Side-chain replacements in a minibinder against a T5 Orf172 domain protein

The target is a bacteriophage T5 Orf172 DNA-binding domain-containing protein from Caudoviricetes sp.: MIDERKNKIERLMVLEGNLPKVGLFQITEDILHNYVQAYNDLNGKGGAGVRRYTNYKFARKIAGMNLLSILFDRGANCNQIKSGIVYIIGNPIFTEHYKIGMTMDLNSRLSSYQTCDPFRKYHIVKYQFVEDRKKIEKCLLSHPNILKEEGEWVKKLNALEIFDKICQVNDRRKELS

The starting design is a 64-residue minibinder: SEKKLLKRVLKQAKKRGLDVDEDEENFNFKAVKKAAKMLIKKGYTDDKSVSDIANYLFFILRDD

Computed backbone of the complex, before any changes:
Amino acid sequence: MIDERKNKIERLMVLEGNLPKVGLFQITEDILHNYVQAYNDLNGKGGAGVRRYTNYKFARKIAGMNLLSILFDRGANCNQIKSGIVYIIGNPIFTEHYKIGMTMDLNSRLSSYQTCDPFRKYHIVKYQFVEDRKKIEKCLLSHPNILKEEGEWVKKLNALEIFDKICQVNDRRKELS
Amino acid sequence: SEKKLLKRVLKQAKKRGLDVDEDEENFNFKAVKKAAKMLIKKGYTDDKSVSDIANYLFFILRDD
Repeated sequence: MIDERKNKIERLMVLEGNLPKVGLFQITEDILHNYVQAYNDLNGKGGAGVRRYTNYKFARKIAGMNLLSILFDRGANCNQIKSGIVYIIGNPIFTEHYKIGMTMDLNSRLSSYQTCDPFRKYHIVKYQFVEDRKKIEKCLLSHPNILKEEGEWVKKLNALEIFDKICQVNDRRKELS
Repeated sequence: SEKKLLKRVLKQAKKRGLDVDEDEENFNFKAVKKAAKMLIKKGYTDDKSVSDIANYLFFILRDD
């Protein structure tokens, strides 16, 4: 019993010790998932339903806030967070194409597009918050069925379906529902 | 200044789709309050820091 609690503490300490150095810290879904399991195992209330999505969501919230405290104690700044938004943006003048992009602030990014359009007709077609915005943007742009035209501009054909597929694959909990 | 920063973080969290109704029984609201206190403590009060913390909060607090 005391040995069991000691083992749980040691597991949590190992996971915390394996977090990246200050300034290079990157929280992935796998890192968060492992941390949530270890943290909840040590600090969670026992009982049925711990393995349900609702219980996992609660455990994730508590553990995620503790992890944020650890990051700030280590001097991490927010600019090292990989999470963000991937999006598809459109403009009626481009009848056959969308642009795929990423940002940490969707409204600010949209405003930037509008400064280049005197008619301010850019609009967000689809967006999704992801744990690694650069990786997901690359996955979208390099998908074999994405019809690239120039840079980040792609033909509209299948773009929305591929966007949903990529985002669903990277949300493992949604796939299991 | 903490109250002003809290309102800014709440606004950004709401924009991302989080349920952050100002209710002391709402965990997401309490999480935003704690995050705002951490930003103040570290001096990260600029718009980019507020946006970045809202992204992290969405990542850990999202319903889906």

The site centres on a helical stretch of the target bearing K61, M65, L68 and F72, flanked by loops that include target M104 and F129. The binder meets it mainly through helices 2 and 3. All structures here are modelled, so every effect on binding is a prediction rather than a measurement.

Next to the starting design, which is the initial parent sequence, M38L/L61V is predicted to bind about equally well. In helix 2, L38 retains methionine's contacts with target L68 and F72 but not S69, while V61 in helix 3 still meets target K61. Both replacements preserve hydrophobic character, which may explain the tolerance. Neither is kept.

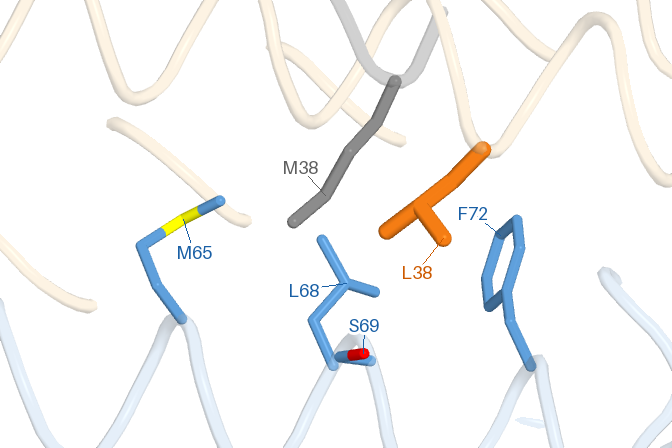
M38L is shown beside target M65, L68, S69 and F72, with the old side chain gray, the new one orange and target residues blue. Dashes in these pictures mark polar contacts in a single prediction; a bond that most other predictions lack is treated as absent in the text.

Y44Q/F59H makes the modelled binder bind better and becomes the parent sequence. Loop residue 44 leaves target F72 but stays against N77. In helix 3, H59 keeps target F129 and a backbone hydrogen bond to target R60, giving up L32 and E131. Binder Y56 gains target F25, while binder R62 loses its salt bridge to target E29. These changes, mostly losses, do not explain the improvement.

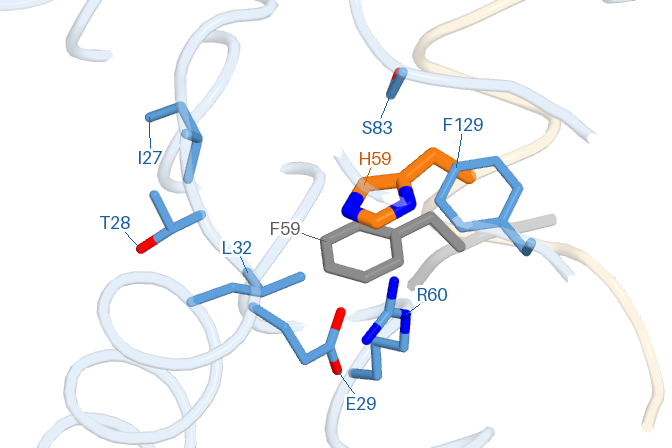
F59H is shown with target L32, R60 and F129.

Compared with the new parent sequence, K34S/L57R is predicted to bind far worse and is dropped. No reliable complex emerges. In the parent, both binder residues lie against target M65, and K34 hydrogen-bonds to target S69. Shortening one and charging the other may disrupt the nonpolar cover around that methionine.

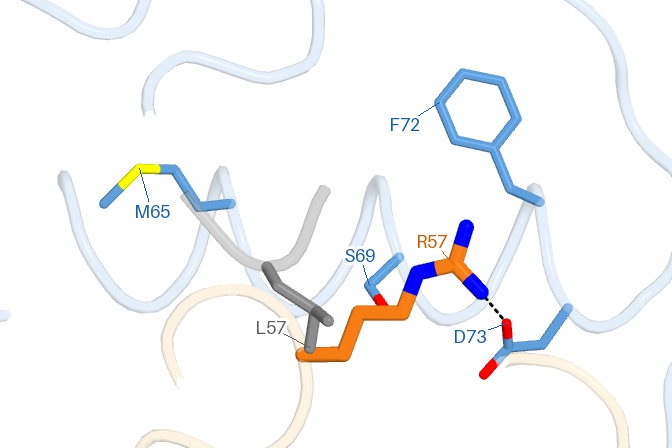
L57R is shown with target M65, S69, F72 and D73.

According to the prediction, Q44I/D52Q/Y56Q binds better, and it becomes the parent sequence. I44 grazes target F72. In helix 3, Q52 keeps target C78, exchanges I81 for M104 and hydrogen-bonds to the backbone of target N79. Q56 settles against target I81, surrendering tyrosine's contacts with target L24, F25, G64 and L68. Binder I60 now reaches target L68, and binder H59 bonds to the backbone of target I27. Removing the ring may let the helix seat differently, although no replacement is isolated.

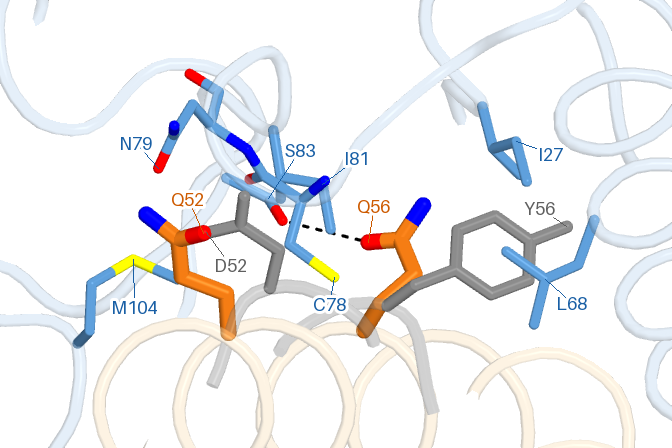
Y56Q and D52Q are shown with target L68, C78, N79, I81 and M104.

Once Q12D/A35R is in the sequence, expected affinity is far lower, and the mutant is discarded without a dependable binding mode. Q12 in helix 1 only brushes target D105 in the parent, and A35 in helix 2 has no persistent partner, so lost contacts explain little. Arginine may simply be too large for the space alanine occupies.

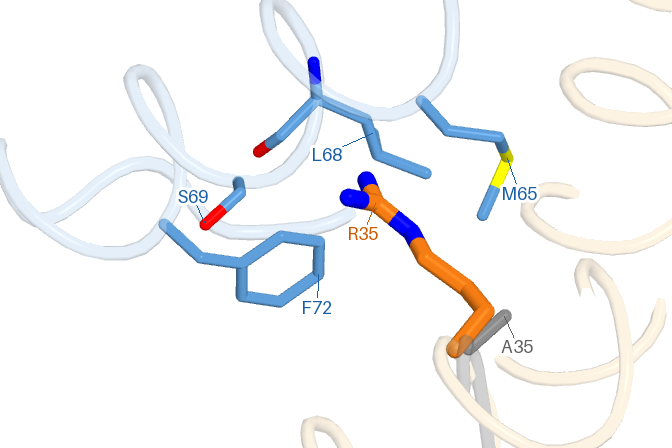
A35R is laid onto the parent's pose near target M65, L68, S69 and F72.

After F27W/Q56Y, the binder shows a predicted loss in affinity, so the parent sequence stands. W27 in helix 2 touches the same target residues as phenylalanine: F58, K61, I62 and M65. Y56 trades target I81 for I27, G64 and L68, while binder I60 loses target L68. Tyrosine may compete with I60 for this surface, though tryptophan could also contribute.

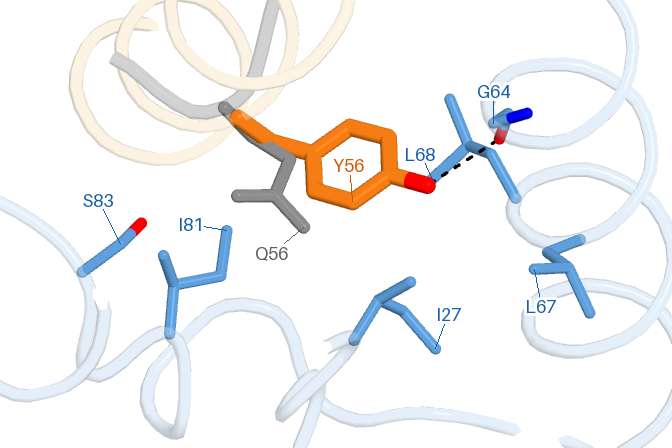
Q56Y is shown with target I27, G64, L68 and I81.

Next to the parent sequence, M38V/I60V/R62H is computed to bind worse and is set aside. V38 holds target F72 but loses L68 and S69. V60 in helix 3 gains target I27 but loses K61, M65 and L68. In the terminal loop, H62 remains against target R173 without arginine's like charge. The shorter valines plausibly cover the target helix less completely.

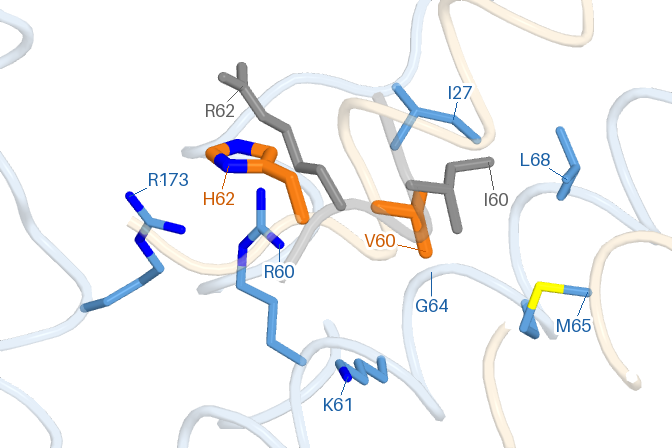
I60V and R62H are shown with target I27, K61, M65, L68 and R173.

F27E/M38I/R62N makes predicted binding far worse and is not retained. E27 only skims target F58 and K61, placing a charge where an aromatic ring covered a largely nonpolar patch. I38 keeps only target F72, N62 scarcely reaches target R173, and binder I60 loses target M65. Reduced hydrophobic burial is a likely cause.

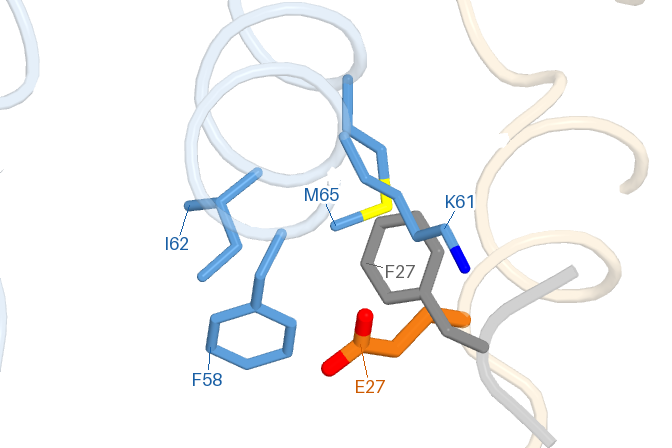
F27E is shown with target F58, K61, I62 and M65.

Judged against the parent sequence, K48S/N55D/I60S has far worse modelled binding and is rejected. Its placement is uncertain. Among these helix 3 residues, the parent's K48 hardly meets target N79, but N55 bonds to the backbone of target S83 and rests on M104 and F129, while I60 spans target K61, G64, M65 and L68. A carboxylate and a small hydroxyl group probably suit those surfaces poorly.

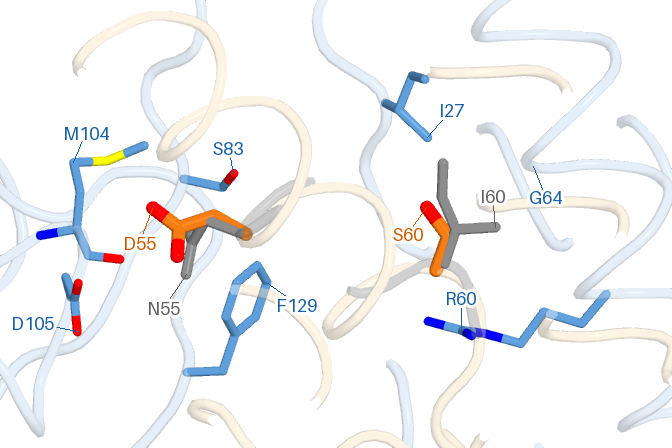
I60S and N55D are laid onto the parent's pose near target G64, S83, M104 and F129.

The prediction has K15Q/M38D/L61E binding far worse, with no credible docked arrangement, and the parent sequence remains. K15 in helix 1 has only marginal contact with target N107 to lose. Aspartate at 38 would face target L68 and F72, where burying charge should be costly. Any attraction between E61 and target K61 appears insufficient to compensate.

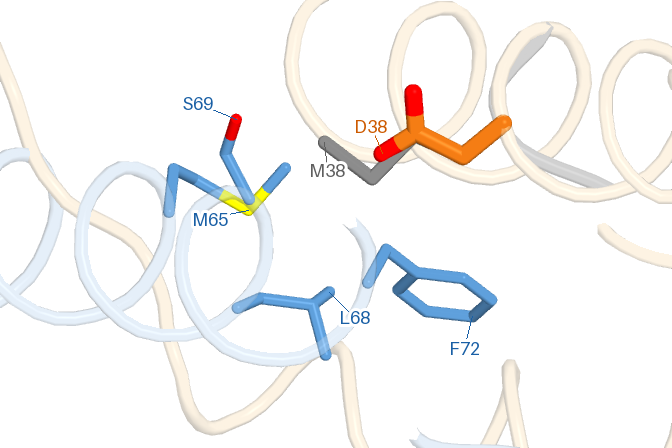
M38D is laid onto the parent's pose near target L68, S69 and F72.

With I44L/I60V/L61A in place, computed affinity is far lower, and the mutant is dropped. Residue 44 shifts its faint contact from target F72 to N77. V60 keeps most of isoleucine's partners but loses target K61, which A61 now only grazes. Binder N28 also loses its hydrogen bond to that lysine, and binder F27 leaves target F58. Trimming adjacent side chains may loosen this whole region.

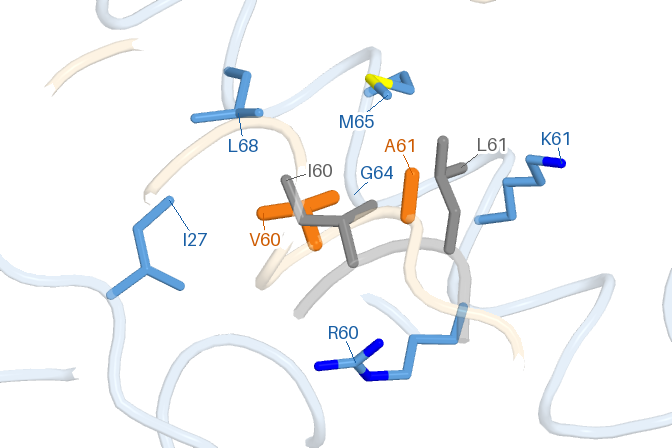
I60V and L61A are shown with target R60, K61, G64, M65 and L68.

After F27L/Q56F, the binder is expected to suffer a large loss in affinity, and neither replacement is kept. The complex cannot be modelled reliably. Leucine may underfill the patch around target F58 and I62, while phenylalanine restores a bulky ring where glutamine met target I81. Their effects cannot be separated.

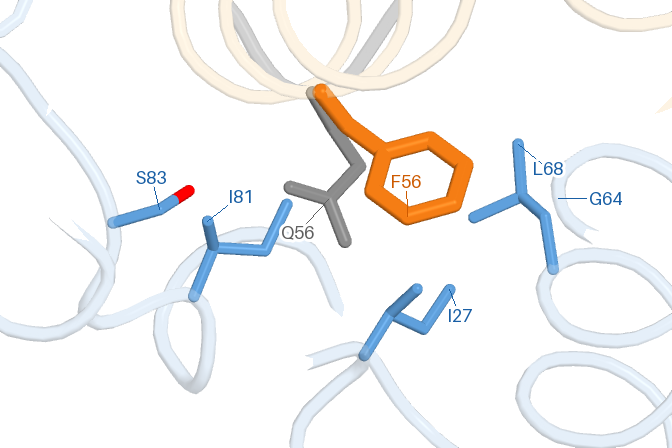
Q56F is laid onto the parent's pose near target I27, G64, L68 and I81.

Beside the parent sequence, K15R/L57I is predicted to bind worse and is passed over. R15, like lysine, only brushes target N107. I57 leaves target M65 for a glancing contact with L68, and binder I60 loses target L68. Binder R62 and D64 also lose contacts with target R173. Isoleucine's branching near the backbone may fit this helical position less well.

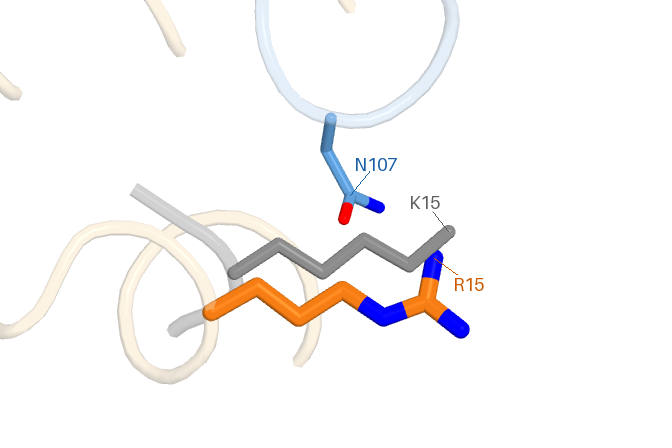
K15R is shown with target N107.

R16K/K42V/I60Y makes computed binding far worse, leaving no trustworthy complex, and is discarded. In the parent, binder R16 and K42 hydrogen-bond to the backbones of target M104 and F72, respectively. Valine's side chain cannot make such a bond, and tyrosine at 60 may be too bulky to lie against target G64.

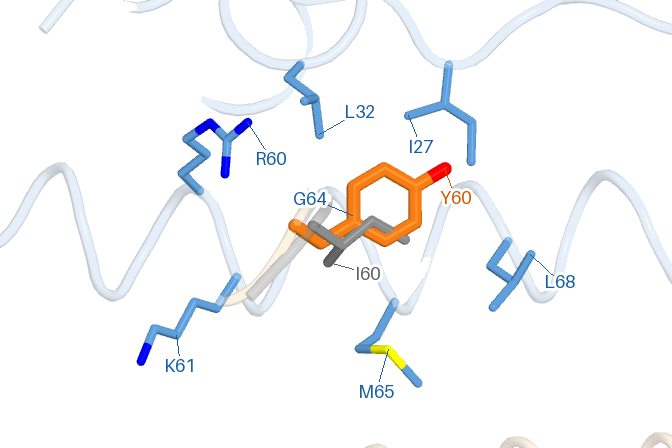
I60Y is laid onto the parent's pose near target K61, G64, M65 and L68.

Assessed against the parent sequence, K42L/I60V/L61D is predicted to bind far worse and is not adopted. Its orientation is unresolved. Leucine cannot reproduce lysine's bond to target F72, valine shortens a central side chain, and aspartate removes nonpolar packing against target K61. An opposite charge near that lysine again seems unable to rescue the mutant.

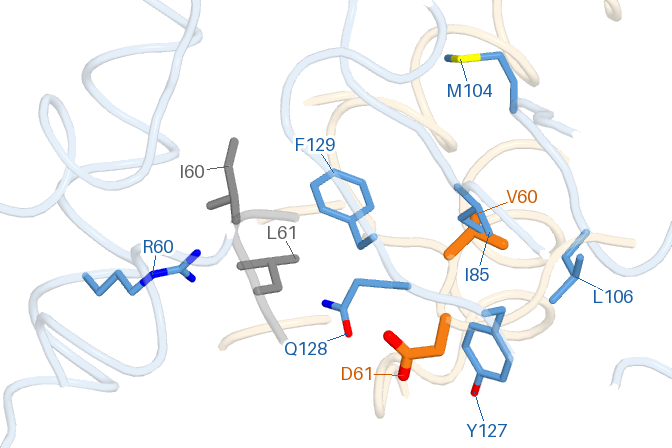
I60V and L61D are laid onto the parent's pose, with target R60, M104 and F129 drawn.

According to the prediction, K15N/Q52M/H59M binds better than the parent sequence, and it is carried forward. N15 remains marginal at target N107. M52 gives up the hydrogen bond to target N79 but adds I81 to C78 and M104. M59 loses the bond to target I27, keeps R60 and F129, and gains T28 and E131. Binder R62 recovers its salt bridge with target E29. Flexible, nonpolar methionines may fit these loops well, although the credit cannot be divided.

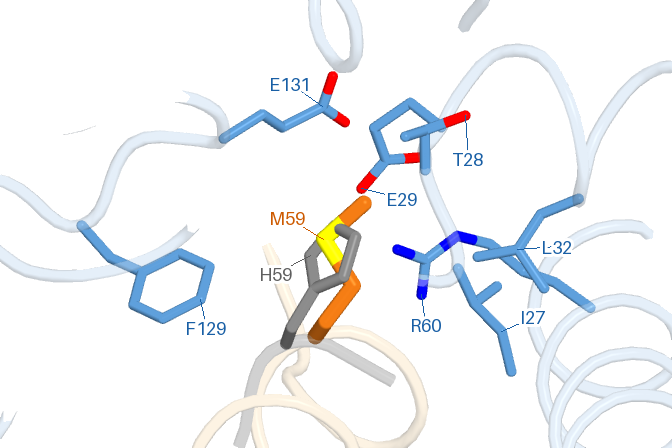
H59M is shown with target I27, T28, R60, F129 and E131.

This mutant is the best design overall. It carries K15N/Y44I/D52M/Y56Q/F59M relative to the start, has a confidently modelled interface and is predicted to bind far better than the starting design: SEKKLLKRVLKQAKNRGLDVDEDEENFNFKAVKKAAKMLIKKGITDDKSVSMIANQLFMILRDD

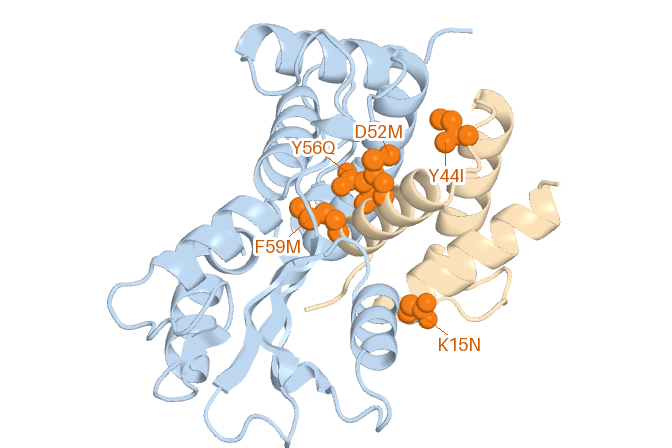
The final complex is shown with the target pale blue, the binder pale orange and side chains differing from the start as orange spheres.

The predictions favor a binder that covers the target's helical stretch with closely fitted hydrophobic side chains: phenylalanine at 27, methionine or leucine at 38, leucine at 57, isoleucine at 60, and leucine or valine at 61. Against the target's loops they favor methionines at binder positions 52 and 59, together with glutamine at 56. Binder R16, K42 and N55 supply hydrogen bonds to the target backbone, and the binder's charged tail forms salt bridges with target E29, K61 and R173.

Because every mutant combines replacements, these preferences remain inferences. With that caution, the predictions argue against introducing charge at binder positions 27, 38, 57 or 61, a large charged residue at 35, an aromatic ring at 56, or a smaller or bulkier side chain at 60.